Substitutions in a minibinder against Orrella marina phosphohistidine phosphatase

The binder covers a surface of Orrella marina phosphohistidine phosphatase made mostly of loops and short stretches of helix. Arginines and histidines cluster in one part, with acidic residues nearby and several nonpolar side chains exposed around them. The structures and binding effects described here all come from computation, with no experimental measurement.

Target sequence: MKNQQRPNMKTLWLVRHAQAVPYEDNNQDKDRRLTDLGTEQASKLASFLQDENVKVDLMIVSSATRTQQTANIIQQSTQGVVGSSLVVDDLYLATQDALWEIVTQVDDATESLMIVGHNPGLEMLAVRFLPSLTGLGTGDLVKVRFDCLSWAEAGPDVVTEARHI

Starting binder sequence: DEEYRRRFAFIEAAVKFFRENRNSPLFRSLFSDPNGRIFYDRMERLERAYGSGDFEGVKEEAFGSDNAFDDLRDLIMMLEKELREFRR

Predicted complex (target, then binder):
Amino acid sequence: MKNQQRPNMKTLWLVRHAQAVPYEDNNQDKDRRLTDLGTEQASKLASFLQDENVKVDLMIVSSATRTQQTANIIQQSTQGVVGSSLVVDDLYLATQDALWEIVTQVDDATESLMIVGHNPGLEMLAVRFLPSLTGLGTGDLVKVRFDCLSWAEAGPDVVTEARHI
Amino acid sequence: DEEYRRRFAFIEAAVKFFRENRNSPLFRSLFSDPNGRIFYDRMERLERAYGSGDFEGVKEEAFGSDNAFDDLRDLIMMLEKELREFRR
């Protein structure tokens, strides 16, 4: 009887990396680091996640410096929010379809997944579940909840909540 | 200053890249659904402003918000990456 109220939920958190310098001296896009404002953006995001008692079972992070710095600030500035974290090179400047392919292959034991990635792929993916989204800025967060037990079954048809935070 | 010159040089390169590739099968595939339309529309507006000499329009699309240039750079870098992988 009590189990009938248990949600069959997968939660996806989409994080666009915080603001980064427009260029590095070595002219390598992958190495662009966060600005001071970017560090503040990531710290504010971390505070939000802590204050809301968010739980993220797995955080997957693009291999770019700016995404890893954003993820590191989230992890270091919170307690009990991030379960495990993994750098995934295929997230670097991934298209929405490449992002979604990765999401649908996540182990189903993961109930809440966070991606720290890049536009435009990230914003395009977010609009799939939150059509009212007008833009995903640096350091922004979108939450999507799916009424499913498997990441392979996640999709627009089973979205129960989508919010731009 | 040098930062603005680098940004304007990138804008010119981005417009050339978009013009050369906008009708390719890859670009059509990446932007065929409504979810990608916002980014495609931004590139069209930038290209149109650039091509007509509308300097204020170029500035609005590339510098009009805190994220405008980052969005343009990430978009072009993603497309260049996909094009390289597609050609393989």
């Amino acid at each position: 009887m009590k189990n009938q109220q248990r949600p069959n939920m997968k939660t996806l958190w989409l994080v666009r990396h915080a603001q980064a310098v427009p260029y590095e001296d070595n002219n390598q896009d992958k190495d662009r680091r966060l600005t001071d404002l970017g560090t503040e953006q990531a710290s504010k995001l971390a505070s939000f996640l802590q204050d809301e008692n968010v739980k993220v079972d797995l955080m997957i992070v693009s291999s770019a410096t700016r995404t890893q710095q954003t993820a590191n600030i989230i992890q270091q500035s919170t307690q009990g929010v991030v379960g495990s974290s993994l750098v995934v090179d295929d997230l670097y400047l991934a298209t929405q379809d490449a992002l979604w392919e990765i999401v649908t292959q996540v182990d189903d034991a993961t109930e809440s997944l966070m991606i720290v990635g890049h536009n435009p792929g990230l914003e395009m993916l977010a609009v799939r579940f939150l059509p009212s989204l007008t833009g995903l800025g640096t350091g922004d967060l979108v939450k999507v909840r799916f009424d499913c037990l498997s990441w392979a079954e996640a999709g627009p048809d089973v979205v129960t909540e989508a919010r731009h935070i | 200053d040098e930062e603005y010159r680098r940004r304007f040089a990138f804008i010119e390169a981005a417009v050339k890249f978009f013009r050369e590739n906008r009708n390719s099968p890859l670009f059509r595939s990446l932007f065929s659904d409504p979810n990608g339309r916002i980014f495609y529309d931004r590139m069209e507006r930038l290209e149109r402003a650039y091509g007509s000499g509308d300097f204020e329009g170029v500035k609005e699309e590339a510098f009009g918000s805190d994220n405008a240039f980052d969005d343009l750079r990430d978009l072009i870098m993603m497309l260049e990456k996909e094009l390289r992988e597609f050609r393989r």

The starting design is an 88-residue helical minibinder that meets the target mainly through its fifth helix, helped by its first and third helices and a loop. Each variant is built on and compared with the working design, the best so far. Substitutions always refer to the binder.

D33Q/F39L leaves predicted binding essentially unchanged. Binder residue 33, in the loop, shifts its hydrogen bond from the target's Q96 to D97. On the third helix, leucine keeps phenylalanine's contacts with target P120 and M124 but loses E123. A smaller hydrophobic side chain seems adequate in this pairing, and the starting design stays in place.

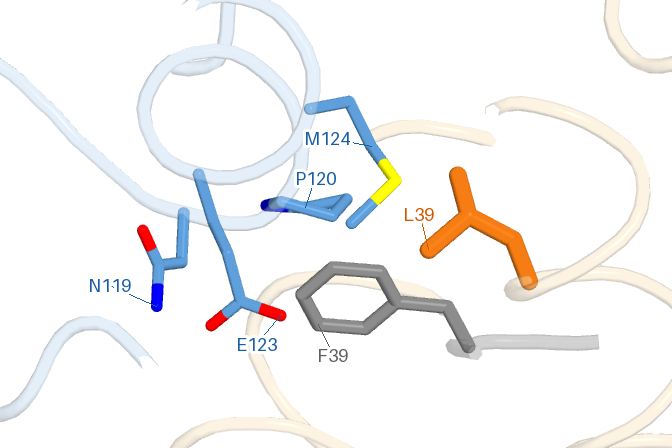
F39L beside target N119, P120, E123 and M124, with the old side chain gray, the new one orange and target residues blue. Throughout, dashed lines are the polar contacts of just the one model drawn; only those that persist from model to model count as bonds in the text.

D66H/K81S is predicted to bind much more weakly. The binder's loop residue D66 has no lasting contact, and histidine only grazes target Q19 and L37. On the fifth helix, serine gives up lysine's faint contact with target Y92 and L93. These small changes do not explain so large a loss.

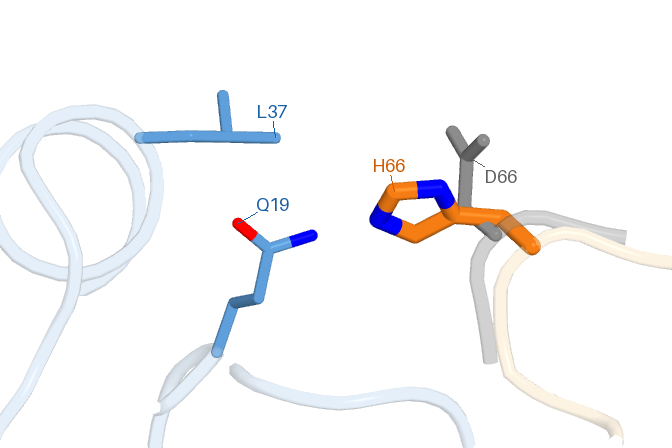
D66H with target Q19 and L37.

With D70W/L75W, the modelled interface deteriorates sharply. Both positions lie on the fifth helix. Tryptophan 70 rests against target V21 and P22 but forfeits the aspartate's salt bridge to R32. Tryptophan 75 adds target M124 to the leucine's contact with P120, while the binder's F39 loses both. Lost charge pairing and crowding are each plausible causes.

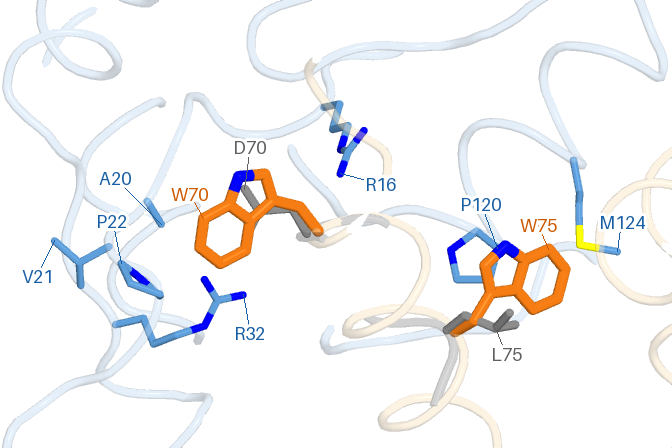
D70W/L75W with target R16, V21, P22, R32, P120 and M124.

D74H/E82Q gives a large predicted loss, and the binder can no longer be placed reliably. Before the change, its D74 forms salt bridges with target R32 and R66, and E82, farther along the fifth helix, touches target T95. Removing the carboxylate that faces the arginines is the likelier cause, though the pair cannot be separated.

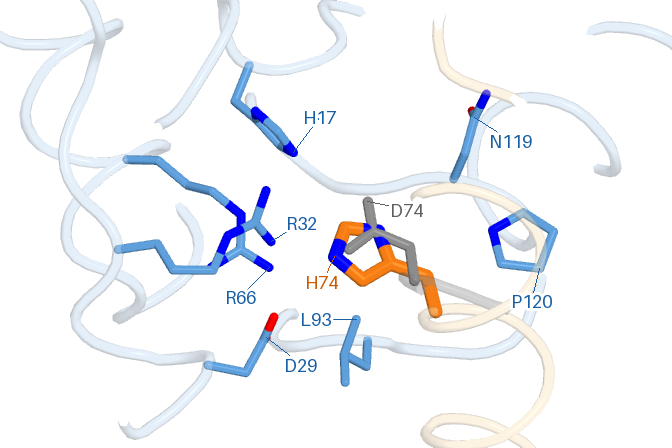
The position of D74H near target H17, D29, R32, R66 and L93.

R73Q is expected to enhance affinity. This fifth-helix arginine lies against target Y23 and forms a salt bridge with D29, but also sits close to the positive R32. Glutamine instead hydrogen-bonds to the backbone of target Y23. The binder's D71 gains a hydrogen bond to target N119, and F10 meets Y23 as E3 and R6 lose their contacts. Relief of charge repulsion may outweigh the lost salt bridge. R73Q enters the working design.

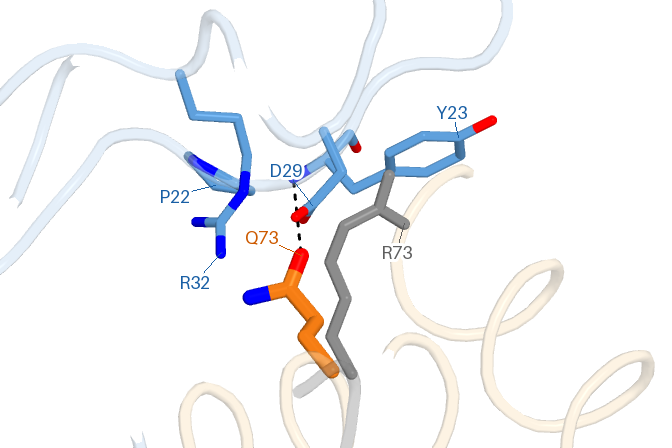
R73Q with target P22, Y23, D29 and R32.

F10D/Q73R is computed to be strongly unfavorable. On the first helix, a ring lying against target Y23 becomes a carboxylate near the negative D25. The restored arginine touches target Y23 without glutamine's backbone hydrogen bond, and the binder's D71 loses its bond to target N119. The result agrees with a preference for glutamine at 73, but the new repulsion at 10 may also contribute.

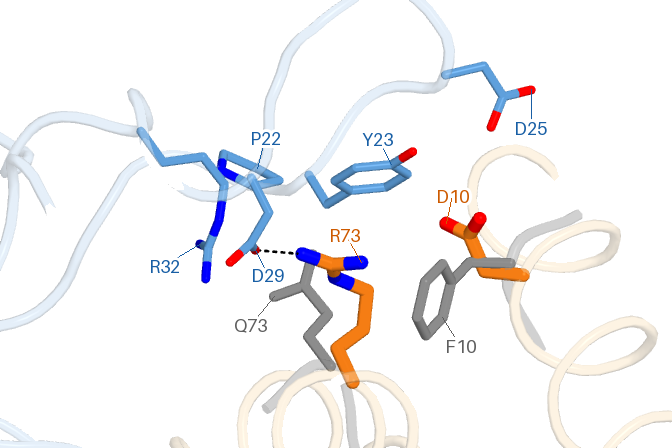
F10D/Q73R with target P22, Y23, D25, D29 and R32.

D74E/M77E is predicted to bind more tightly. In the working design, D74 pairs with target R16, R32 and R66 and hydrogen-bonds to H17, but lies near the negative D29. Glutamate, longer by a methylene, leaves R32 and D29 behind, keeps the other partners, and adds hydrogen bonds to target H118 and the N119 backbone. It appears to reach farther into the basic pocket. At 77, glutamate gives up methionine's contacts with target Y23 and L93 and puts a like charge beside D29. The contacts thus point to D74E as the useful change, although it is not isolated. Both are carried forward.

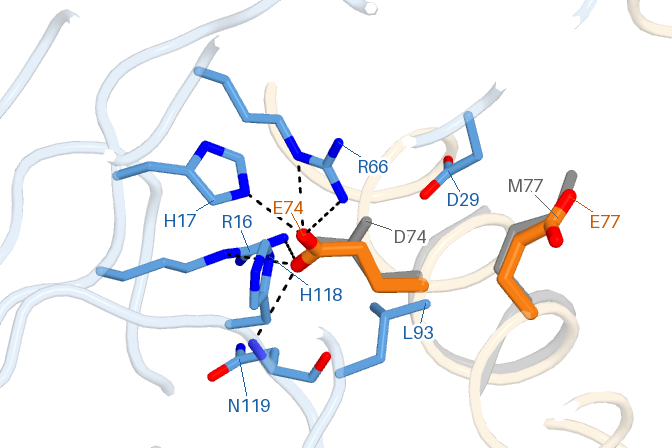
D74E/M77E with target R16, H17, D29, R66, L93, H118 and N119.

N35D/E74D is expected to reduce affinity greatly. The binder's loop residue N35 hydrogen-bonds to target Q96 and the M124 backbone, whereas aspartate, lacking the amide donor, only brushes that region. The shorter acid at 74 still pairs with target arginines but loses the hydrogen bonds to H17, H118 and N119 and again approaches D29. Either change could be costly.

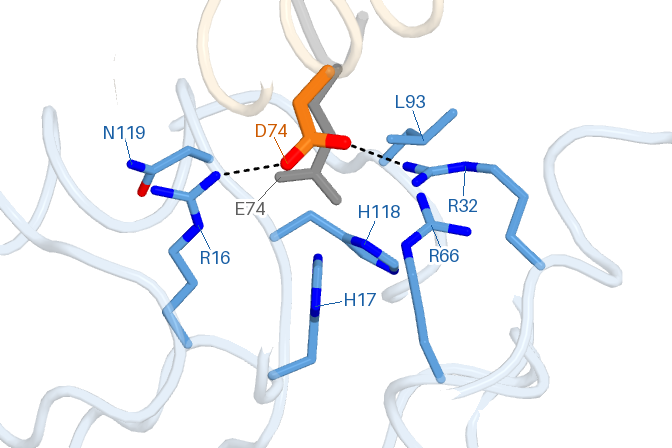
E74D with target R16, H17, R32, R66, L93, H118 and N119.

M78W alone brings a large predicted loss. Tryptophan retains this fifth-helix methionine's contacts with target L93, T95 and P120 and even adds a hydrogen bond to the L93 backbone. Elsewhere, the binder's E3 and R7 leave target P22, and D70 loses a salt bridge to R16. The rigid ring may fit only by displacing the binder, so a local gain can be misleading.

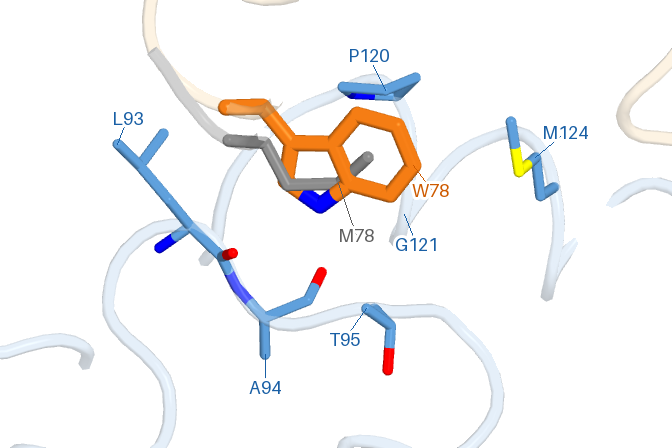
M78W with target L93, A94, T95, P120, G121 and M124.

For E3I/L30S, the modelled interface deteriorates. The binder's E3, on the first helix, touches target P22, and L30, on the second, touches T95. Neither replacement keeps a consistent contact, and binder N35 loses its hydrogen bond to the target's M124 backbone. These peripheral contacts may together help seat the binder.

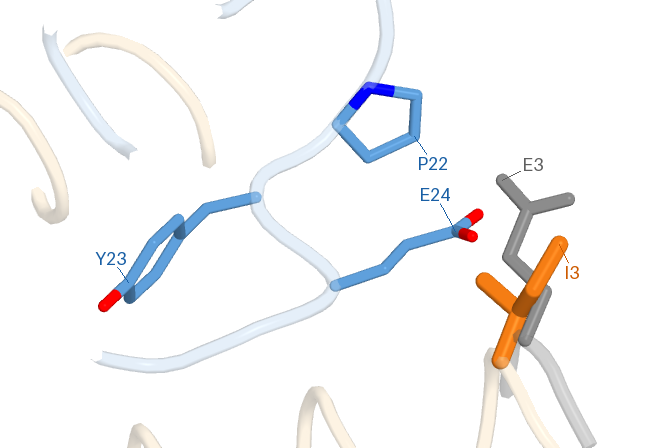
E3I with target P22, Y23 and E24.

N67K is predicted to bind more weakly. Early in the fifth helix, asparagine hydrogen-bonds to both the side chain and backbone of target T138. Lysine trades these bonds for a salt bridge with target E123 and contact along G135 to G137, but brings its charge near R16, which loses its pairing with binder D70. A short neutral amide seems better suited this close to the basic pocket.

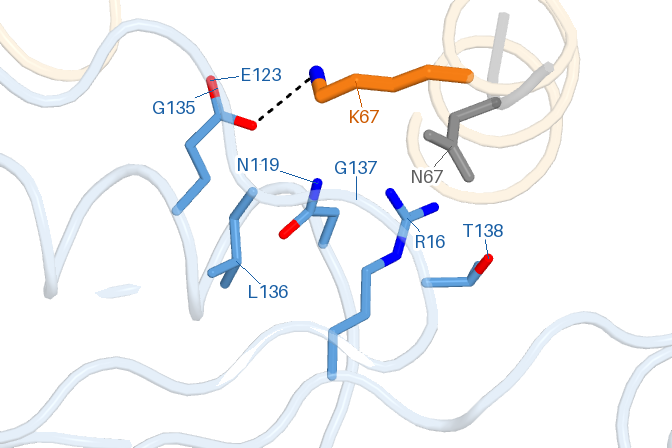
N67K with target R16, E123, G135, L136, G137 and T138.

L75K/E77L is computed to be highly unfavorable, leaving no dependable model of the complex. Leucine at 77 would remove the like charge beside target D29, but lysine at 75 puts a charge where leucine meets the nonpolar target P120. Burying that charge is a plausible problem, and any benefit at 77 remains unknown.

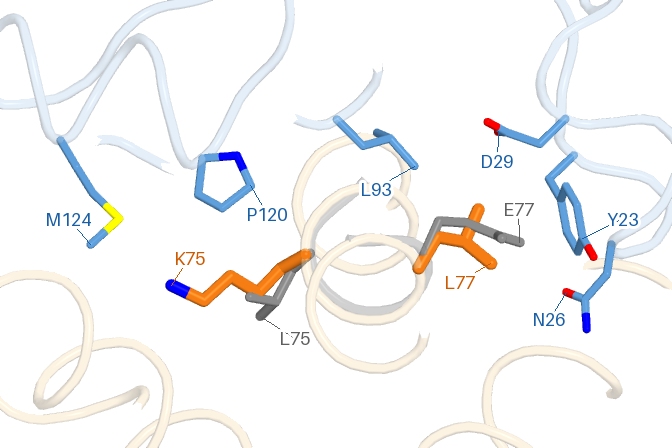
The positions of L75K/E77L near target Y23, D29, L93, P120 and M124.

E3V/K81P is expected to reduce affinity sharply, and the binder's placement becomes uncertain. Beforehand, its E3 touches target P22 and K81 only skims Y92 and L93. Proline lacks a backbone amide hydrogen and could disrupt the fifth helix, though the valine's share in the loss is unresolved.

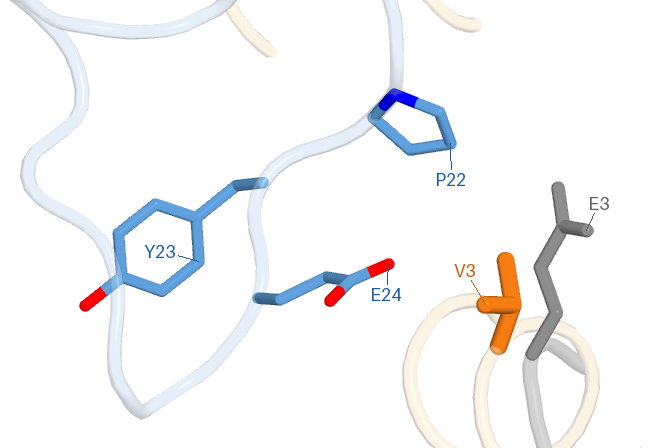
The position of E3V near target P22, Y23 and E24.

Y4R/F39Y makes no appreciable difference to predicted affinity. Binder position 4, on the first helix, stays clear of the target with either residue. Tyrosine 39 preserves the ring's contacts with target P120 and M124 and adds a hydrogen bond to E123, perhaps too exposed to water to be worth much. The working design keeps Y4 and F39.

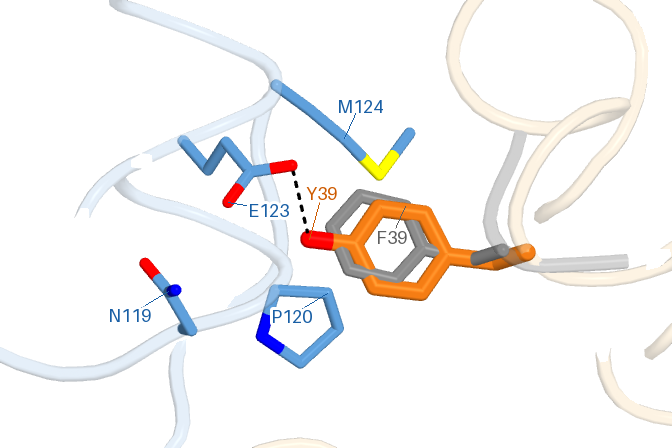
F39Y with target N119, P120, E123 and M124.

G36Y/M78V makes the modelled interface deteriorate severely. In the binder's loop, tyrosine makes fuller contact with target M124 than glycine does, but neighboring N35 loses its hold on V127 and the M124 backbone. Valine 78 keeps target L93 and P120 but no longer reaches T95. A disturbed loop and a short, branched side chain poorly suited to a helix could both contribute.

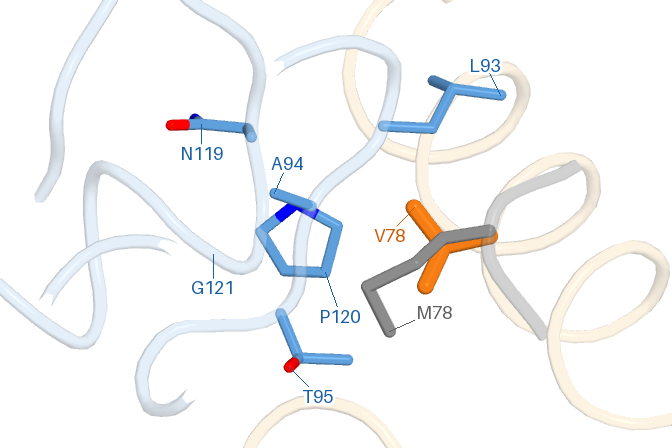
M78V with target L93, A94, T95, N119, P120 and G121.

I38R/Y40R yields a predicted gain. Neither original residue, both on the third helix, engages the target consistently. Arginine 38 reaches a salt bridge with target E123 and lies against G135, while arginine 40 remains out of contact. Binder D33 also gains contact with target M124, and F39 with N119. The new charge pair is the most direct explanation, but an indirect effect of Y40R is possible. Both join the working design.

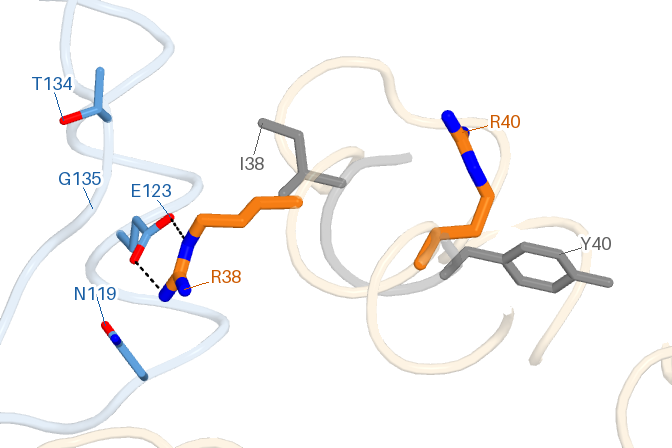
I38R/Y40R with target N119, E123, T134 and G135.

F39N is expected to reduce affinity. Phenylalanine covers target N119, P120, E123 and M124, while asparagine makes only glancing contact with P120 and M124, and binder D33 loses M124 too. Since the leucine and tyrosine variants hold their level, this position appears to need hydrophobic bulk more than one particular ring.

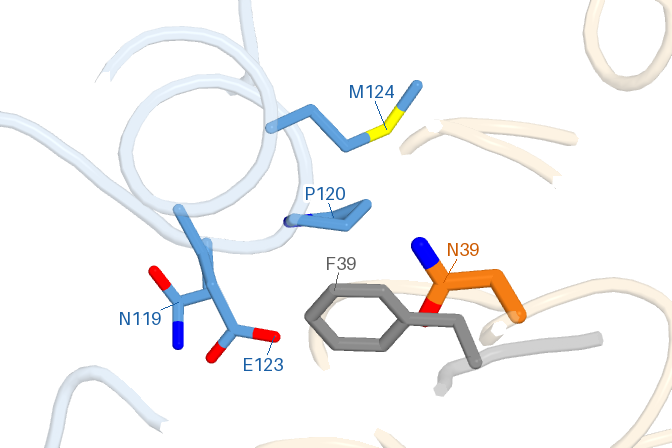
F39N with target N119, P120, E123 and M124.

The best design overall carries I38R/Y40R/R73Q/D74E/M77E. It is predicted to bind much more tightly than the starting design, and its interface is modelled with confidence.

Final binder sequence: DEEYRRRFAFIEAAVKFFRENRNSPLFRSLFSDPNGRRFRDRMERLERAYGSGDFEGVKEEAFGSDNAFDDLQELIEMLEKELREFRR

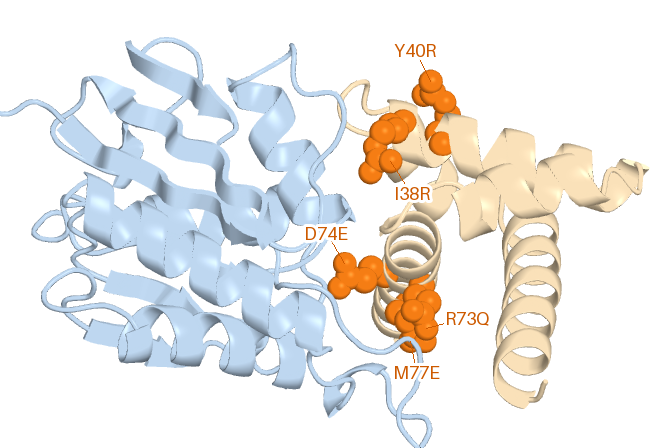
The final complex, with the target pale blue, the binder pale orange and side chains that differ from the start shown as orange spheres.

The predictions favor an acidic face on the fifth helix, directed at the target's basic pocket. Glutamate at binder position 74 reaches target R16, R66, H17 and H118, supported by D70 against R16 and R32 and by D71 against R16 and N119. Neutral amides suit the flanking binder positions: N67 bonds to target T138, and Q73 to the backbone around P22 and Y23. Positive charge is disfavored at both, and appears better placed at 38, where arginine meets target E123 at the edge of the site.

Beside the pocket, the predictions favor moderate hydrophobic side chains on the patch formed by target L93, P120 and M124: flexible methionine at binder position 78, leucine at 75, and phenylalanine at 39, where leucine or tyrosine also seems tolerated. They argue against tryptophan at 78 and a small polar residue at 39. On the weaker evidence of paired substitutions, they also favor keeping the binder's N35, and avoiding neutralized acids at the pocket, bulk or charge at 75, and proline in the fifth helix. The binder's E77 still faces the like-charged target D29, and its own contribution remains unsettled.